Scientist: The starting design is a 71-residue minibinder against a bacterial membrane-bound, FAD-containing D-sorbitol dehydrogenase.

The target is: MQGRTDRFLSLSAVLTGFTRAELLCAGVVDEYLRTLDAILPAGLVDELLAACEQLPQGVDLESAFTAQILDDPRMGPVARNLVLLWYCGTWTALPDAWRAAYGASPLDTNHVVSAVAYQAGLQWVAAGAHPAGAQQQGFGAWAMAPERSDP

The binder starts as: SIEELIEPIIELIKKLLDLSDVLKLRKFLKKFVEEVAGKGEPSPDDSEELMKELVKRLEEFVKEEKEKKSQ

The two are predicted to dock like this:
Amino acid sequence: MQGRTDRFLSLSAVLTGFTRAELLCAGVVDEYLRTLDAILPAGLVDELLAACEQLPQGVDLESAFTAQILDDPRMGPVARNLVLLWYCGTWTALPDAWRAAYGASPLDTNHVVSAVAYQAGLQWVAAGAHPAGAQQQGFGAWAMAPERSDP
Amino acid sequence: SIEELIEPIIELIKKLLDLSDVLKLRKFLKKFVEEVAGKGEPSPDDSEELMKELVKRLEEFVKEEKEKKSQ
């Protein structure tokens, strides 16, 4: 039985292209799960996690993810918002039709989730660009992969 | 400044999430990050330059996706 954090990391890895370890090291996983639970209808996060877990692996993954998650009228808009959340630390209000169909909390507004989240999102992009502090922390708090040809 | 580049990046990603397949955007962003990682350790000036390059590439991506939708 995997915990919710592990399941969320697996979904997020598909959405972002980063490894589970890289995402965990960003330091915002628990905050993002709390944010989703506060904004989304009860049970939706767990349904999304379960849907991702049932997908085939390998060459069929991307088409199945698209057909079963991204094209789904309920889960798709949430998955798109998760991409923005991870890269930018920002939540965007779900479409009006979605809110009418499935409900939304008062927290479903356009906002930066927190200062830490905003910095963590920009840090993903900028850490690929290697800001001045990266050497002192090592490359590896979030990178992990020894198999890359990259030093 | 880097801070001035953040809002354009957010807006361009939001546009691409509306215009394009999420997995296509993912592939684009991952490729950009891998390209940057292959160049070693940039200075702070290099970081701003790389974000300007990201904005430029995102703008091109948006333009390409809009042209496909206009077909």
């Amino acid at each position: 039985m995997q915990g919710r954090t592990d399941r969320f990391l697996s979904l997020s890895a598909v959405l972002t292209g980063f490894t589970r370890a890289e995402l965990l090291c960003a330091g915002v996983v628990d905050e993002y799960l709390r944010t989703l639970d506060a904004i989304l209808p009860a049970g939706l996060v767990d349904e999304l996690l379960a849907a991702c877990e049932q997908l085939p692996q390998g060459v069929d993954l991307e088409s199945a993810f698209t057909a079963q998650i991204l094209d789904d009228p309920r889960m798709g808009p949430v998955a798109r918002n998760l991409v923005l959340l991870w890269y930018c630390g920002t939540w965007t209000a779900l479409p009006d039709a979605w809110r009418a169909a499935y409900g939304a909390s008062p927290l479903d507004t356009n906002h930066v989730v927190s200062a830490v989240a905003y910095q963590a999102g920009l840090q993903w992009v900028a850490a690929g660009a290697h800001p001045a502090g990266a050497q002192q922390q090592g490359f590896g708090a979030w990178a992990m992969a020894p198999e890359r040809s990259d030093p | 400044s880097i801070e001035e580049l953040i809002e354009p990046i957010i807006e361009l990603i939001k546009k691409l999430l509306d215009l394009s397949d999420v997995l296509k955007l993912r592939k684009f962003l991952k490729k950009f990050v891998e390209e940057v990682a292959g160049k070693g350790e940039p200075s702070p000036d290099d970081s701003e330059e790389l974000m300007k390059e990201l904005v430029k590439r995102l703008e091109e991506f948006v333009k390409e996706e809009k042209e496909k939708k206009s077909q």

How does it sit?

Colleague: All structures and binding effects here are model predictions, and experiments might show otherwise. On the binder's first helix, Ile6, Ile10, Ile13, Lys14 and Leu17 cover a largely nonpolar target surface that includes Val83, Leu84, Cys88 and Tyr118. On its second helix, Arg26 forms a salt bridge with target Glu62 and a hydrogen bond to the target's Val14 backbone, while binder Leu29 rests against target Tyr87. Each round changes the parent sequence, the best binder so far, and only predicted improvements carry forward.

Scientist: Does Ile10Tyr make this a better binder?

Colleague: Yes, it is predicted to, and it is kept. Isoleucine touches target Cys88 and Tyr118. In a shifted pose, tyrosine lies against target Leu84, Cys88 and Thr90 and hydrogen-bonds to Thr92, while binder Ile2 and Ile6 reach target Trp124. A ring with a polar tip seems to suit this mixed surface.

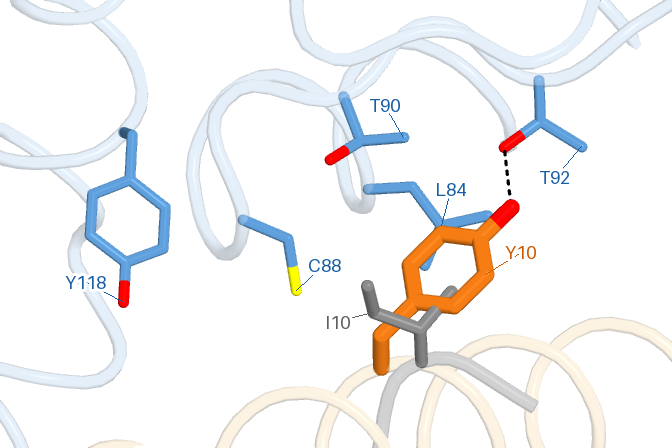
Ile10Tyr, with the old side chain gray, the new one orange, and target residues including Cys88 and Thr92 blue. Each close-up shows one of several predicted models, with close polar atoms joined by dashes; the text goes by what most predictions agree on, which may be fewer bonds.

Scientist: Classify Val22Tyr with Leu50Phe as affinity-enhancing, affinity-reducing or neutral.

Colleague: Strongly affinity-reducing, by prediction. Binder Val22 nestles among target Leu15, Leu70, Arg80 and Val83, and Leu50, on the binder's third helix, meets target Ala127. The variant cannot be placed reliably, so crowding by the larger rings is only a guess.

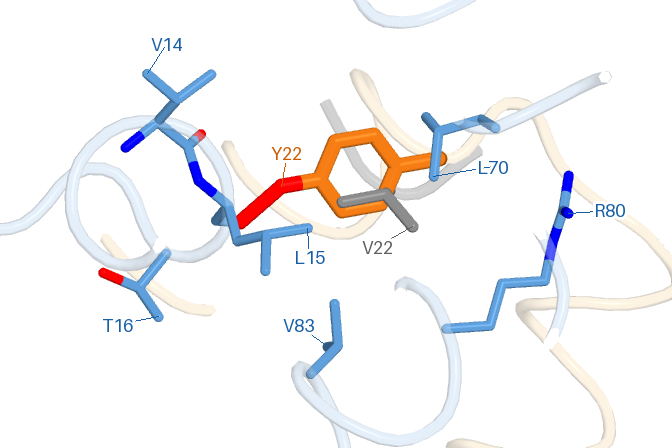
Val22Tyr with target Leu15, Leu70, Arg80 and Val83.

Scientist: How do Ile6Ala, Leu23Phe and Arg26Lys alter the interaction?

Colleague: The predicted interaction is enhanced, and all three join the parent sequence. Binder Phe23 keeps leucine's contacts with target Glu62 and Leu70 and adds Val14 and Phe65. Binder Lys26 preserves arginine's salt bridge and hydrogen bond, while Ala6 gives up target Gln123. The ring's broader nonpolar contact may explain the gain, but it is not tested alone.

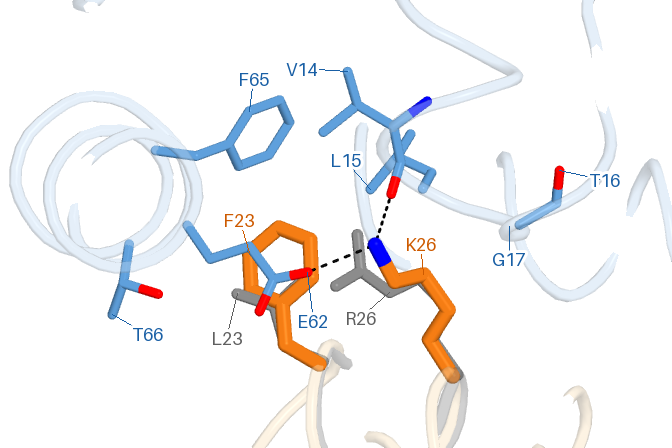
Arg26Lys and Leu23Phe with target Val14, Glu62 and Phe65.

Scientist: Is a variant with Phe23Lys, Phe32Ile and Val33Met going to bind worse?

Colleague: Yes, far worse in the prediction. Lysine retains only target Glu62 among the ring's partners, and isoleucine largely loses binder Phe32's hold on target Ala126 and Ala127. Methionine adds target Phe18 and Val125, apparently too little to offset the lost aromatic contacts.

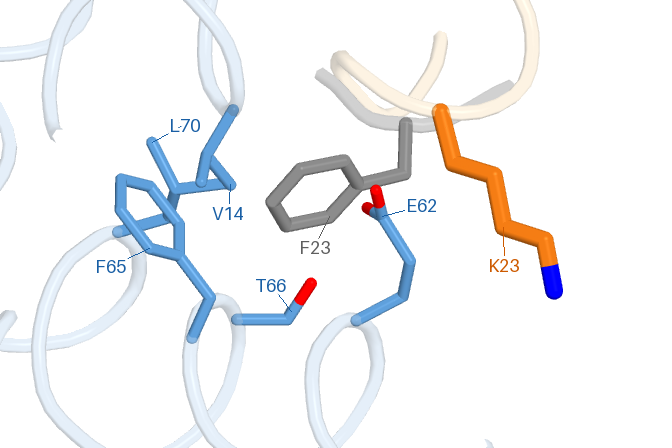
Phe23Lys with target Glu62, Phe65 and Leu70.

Scientist: With Glu7Ile, Val22Leu and Val36Ile, does the binder become less sticky?

Colleague: No, it is predicted to be about equally sticky, so the parent sequence stays. Binder Leu22 reaches beyond target Leu70 to Leu15, Arg80 and Val83, but position 36 loses target Ala127, and position 7 has no lasting contact either way. A modestly larger aliphatic residue seems to fit at 22.

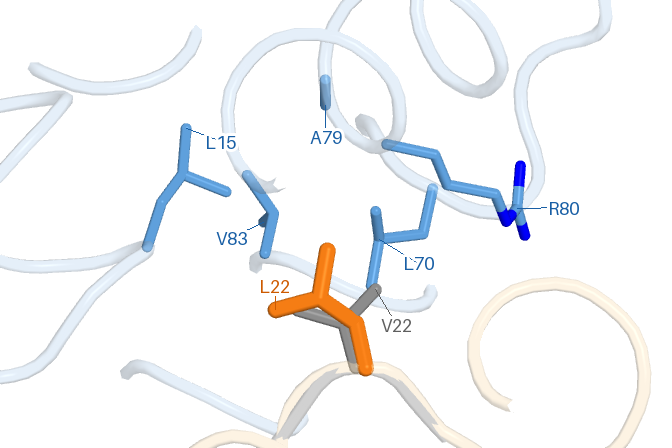
Val22Leu with target Leu15, Leu70 and Val83.

Scientist: True or false: Glu3Lys, Glu7Gln, Ile9Tyr and Lys14Ser together weaken the binder.

Colleague: True, its computed binding is much weaker. Binder position 3 loses its hydrogen bond to the target's Ala132 backbone, position 14 loses target Thr92, and position 7 stays unengaged. The new tyrosine reaches target Tyr87, Cys88, Leu122 and Val125, but the pose shifts and other contacts disappear, perhaps to accommodate its bulk.

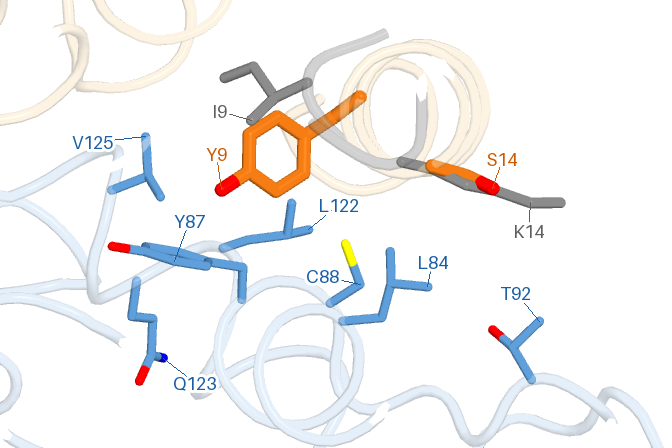
Ile9Tyr and Lys14Ser with target Leu84, Tyr87 and Thr92.

Scientist: Do Glu3Asp, Val33Glu, Val36Ser and Pro42Ala make a better binder?

Colleague: Yes, as modelled, and all four are kept. Binder Asp3 retains the bond to target Ala132, adds a hydrogen bond to Tyr118 and touches Gly133. Binder Glu33 adds target Phe18, while positions 36 and 42 release target Ala127 and Gly128. The shorter acid may place its carboxylate better, though its share is not isolated.

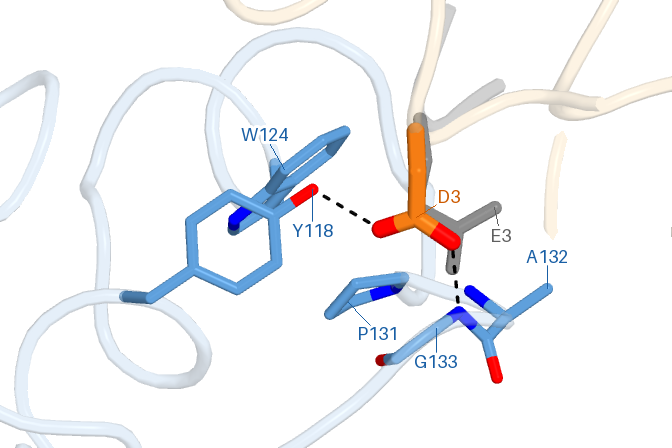
Glu3Asp with target Tyr118, Ala132 and Gly133.

Scientist: How would you classify Asp3Ser, Tyr10Phe, Leu17Ile and Glu33Asp together?

Colleague: As sharply reducing predicted affinity. Serine loses the hydrogen bonds to target Tyr118 and Ala132, and phenylalanine lacks the hydroxyl that bonds to target Thr92. The shorter acid at 33 misses target Phe18, while position 17 keeps its partners. The missing polar bonds are plausible causes.

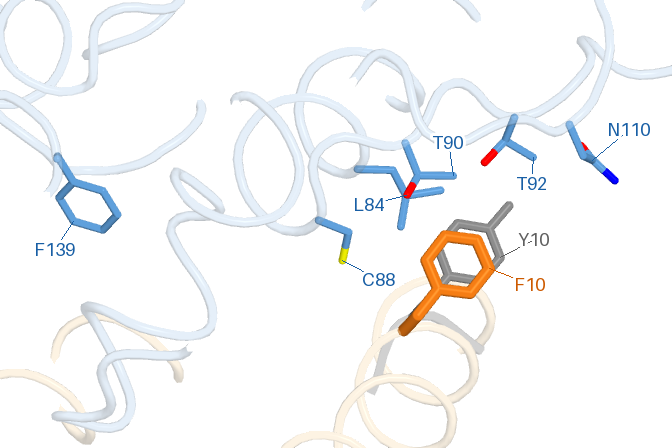
Tyr10Phe with target Cys88, Thr90 and Thr92.

Scientist: State how Glu48Val alters the interaction.

Colleague: It leaves the predicted interaction essentially unaltered. Neither side chain at this third-helix position holds a contact with the target, which probably explains why removing the charge matters little.

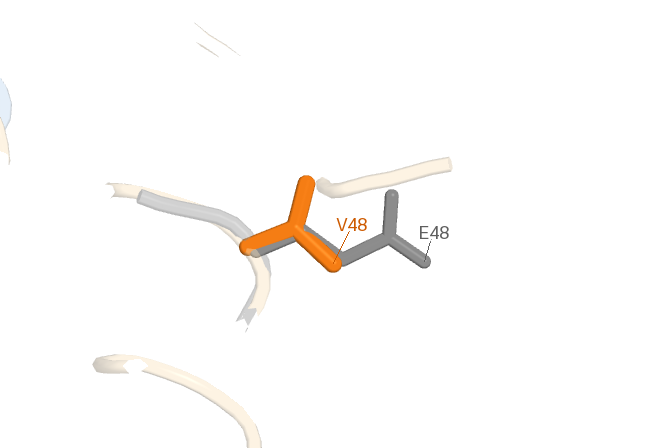
Glu48Val, with no target residue near enough to draw.

Scientist: Is Ile13Met going to bind worse?

Colleague: No, about equally, by prediction. Isoleucine touches target Leu84 and Tyr87, and methionine keeps only Tyr87. This first-helix site appears to tolerate a more flexible nonpolar chain.

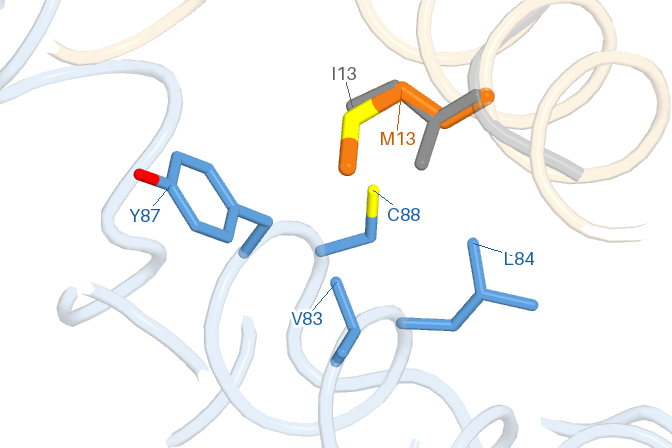
Ile13Met with target Leu84 and Tyr87.

Scientist: Is the binder less sticky with Tyr10Phe, Leu17Pro, Phe32Tyr and Glu33Asp?

Colleague: Yes, it is expected to be far less sticky. The bond to target Thr92 and the contact with Phe18 vanish again. Proline only grazes target Arg80, where leucine also covers Val83 and Leu84, and it may distort the helix because it lacks a backbone amide hydrogen. Binder Tyr32 keeps phenylalanine's partners.

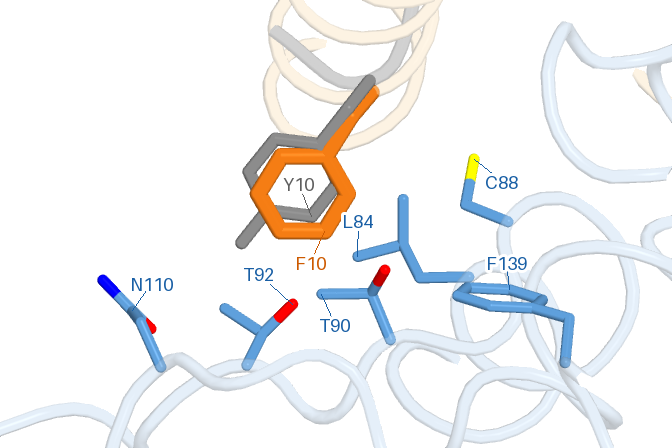
Tyr10Phe with target Leu84, Cys88 and Thr92.

Scientist: True or false: Ala37Lys weakens the binder.

Colleague: False; predicted binding hardly shifts. Neither residue at this second-helix position steadily engages the target, so the added charge seems to find no partner.

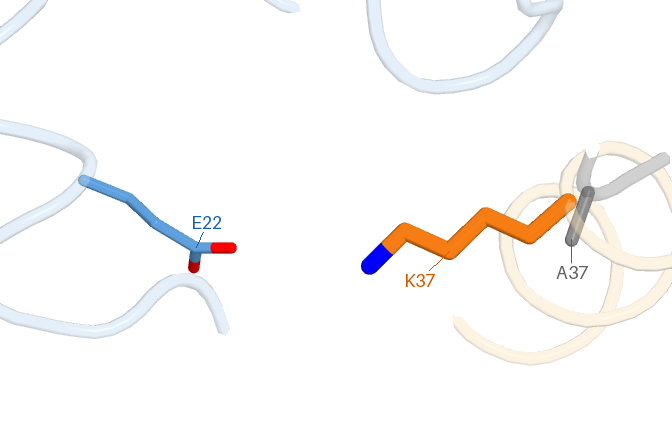
Ala37Lys with target Glu22.

Scientist: Do Leu29Asn, Lys30Asn, Phe32Val and Glu33Tyr improve the binder?

Colleague: No, they make it far worse in the model. This stretch of the second helix loosens: position 29 slips from target Tyr87, 30 loses its hydrogen bond to the target's Gly17 backbone, 32 only brushes target Ala126, and 33 disengages. The shorter side chains probably cannot span the gap, but no single change can be blamed.

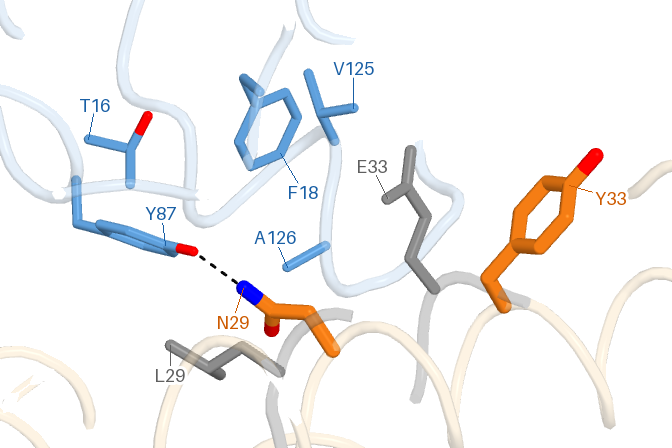
Leu29Asn and Glu33Tyr with target Phe18, Tyr87 and Ala126.

Scientist: Is Tyr10Trp affinity-enhancing, affinity-reducing or neutral?

Colleague: Neutral, as computed, so tyrosine stays. Tryptophan loses target Leu84 and gains Asn110, while still hydrogen-bonding to Thr92. That suggests the site accepts different aromatic rings that offer a hydrogen bond.

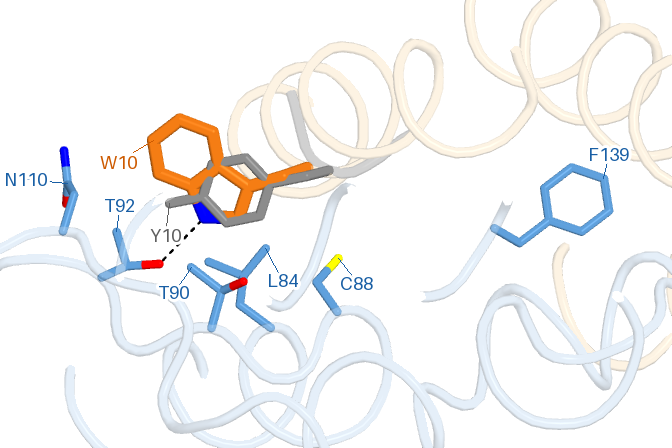
Tyr10Trp with target Leu84, Thr92 and Asn110.

Scientist: What do Asp3Ser, Leu25Arg, Lys30Tyr and Leu54Phe do to the interaction?

Colleague: The predicted interaction is greatly diminished. Arginine gains hydrogen bonds to target Leu15 and Tyr87, and phenylalanine meets target Ala126 and Ala127. However, binder positions 3 and 30 lose their hydrogen bonds, and binder Lys26 loses its salt bridge to target Glu62. The new contacts apparently cannot replace those anchors.

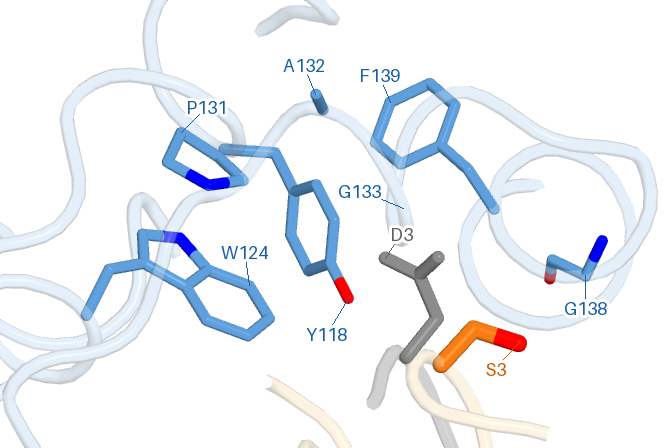
Asp3Ser with target Tyr118, Ala132 and Phe139.

Scientist: Will Asp46Gln with Leu50Arg bind worse?

Colleague: No, better by prediction, and both enter the parent sequence. Arginine keeps leucine's contact with target Ala127 and adds a hydrogen bond to its backbone. Binder Ser36 and Glu41 also gain hydrogen bonds, to target Ala126 and His130 respectively. Position 46 has no persistent contact before or after, so arginine, a good donor for backbone carbonyls, is the likelier contributor.

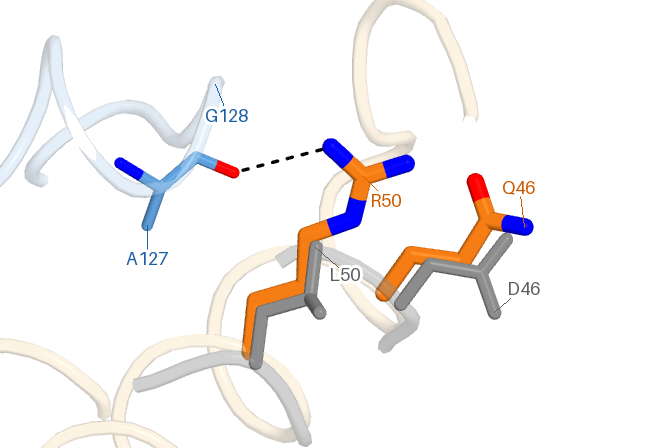
Leu50Arg and Asp46Gln with target Ala127 and Gly128.

Scientist: On this parent sequence, does Ala37Lys make the binder less sticky?

Colleague: No, about equally sticky in the prediction. Unlike alanine, lysine now skims target Glu22, but the opposite charges seem to meet too loosely to help.

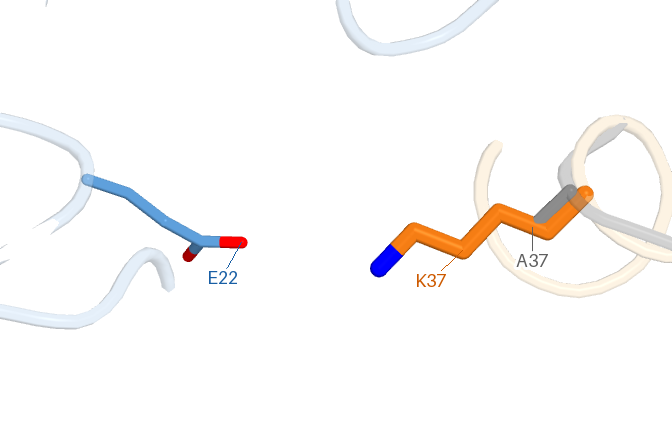
Ala37Lys with target Glu22.

Scientist: True or false: Ile9Val with Lys15Gln makes a weaker binder.

Colleague: False; modelled binding scarcely moves. Valine still reaches target Gln123, so isoleucine's extra carbon appears dispensable, and position 15 has no stable partner in either form.

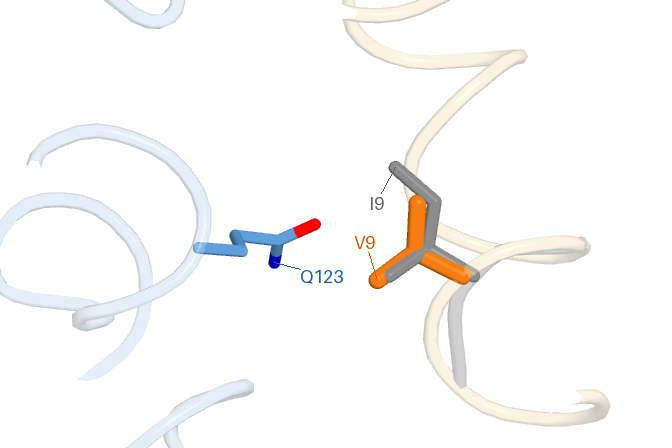
Ile9Val with target Gln123.

Scientist: Do Val22Gln and Lys26Trp make a better binder?

Colleague: No, a worse one by prediction. Tryptophan stays against target Thr16 and Gly17 but loses the Glu62 salt bridge and the Val14 hydrogen bond. Glutamine trades target Leu70 for Leu15, bringing a polar amide into nonpolar surroundings. Either could contribute.

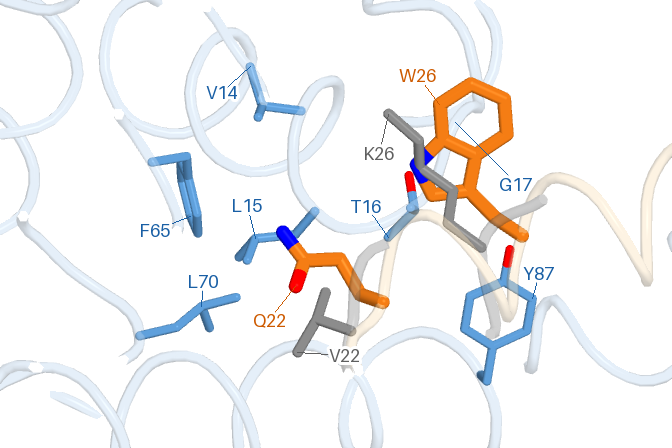
Lys26Trp and Val22Gln with target Val14, Leu15, Gly17 and Leu70.

Scientist: Which design is best overall?

Colleague: The one carrying Glu3Asp, Ile6Ala, Ile10Tyr, Leu23Phe, Arg26Lys, Val33Glu, Val36Ser, Pro42Ala, Asp46Gln and Leu50Arg. It is predicted to bind far better than the start, with a confidently modelled interface.

Its sequence is: SIDELAEPIYELIKKLLDLSDVFKLKKFLKKFEEESAGKGEASPDQSEERMKELVKRLEEFVKEEKEKKSQ

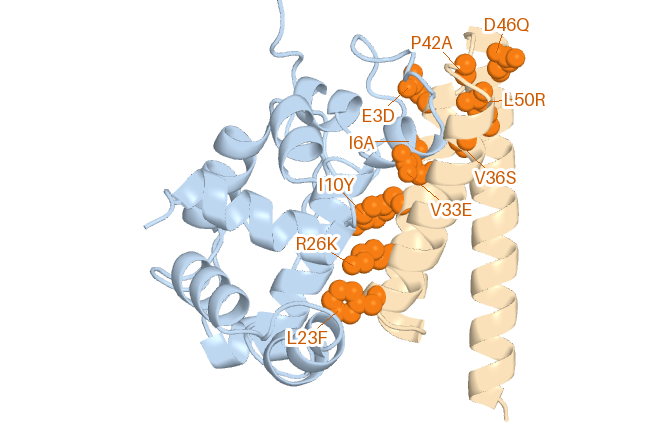
The final complex, with the target pale blue, the binder pale orange and side chains that differ from the start as orange spheres.

Scientist: What does this target want from a binder?

Colleague: On the first helix, the predictions favor an aromatic residue at 10 that hydrogen-bonds to target Thr92, the only gain traced to a single change. They also favor aspartate at 3, facing target Tyr118, and nonpolar chains at 13 and 17, with alanine sufficient at 6.

On the second helix, the evidence comes from combined changes. It favors valine or leucine at 22, phenylalanine at 23, and a positive charge at 26 facing target Glu62, along with keeping binder Leu29, Lys30, Phe32 and Glu33. On the third, it favors arginine at 50, bonding to the target's Ala127 backbone.

The predictions disfavor combinations that remove these polar anchors, shrink the residues at 29 and 32, or put proline at 17 or tyrosine or glutamine at 22. Extra contacts elsewhere do not rescue such designs, and the changes tried at peripheral positions 37 and 48 bring no predicted gain.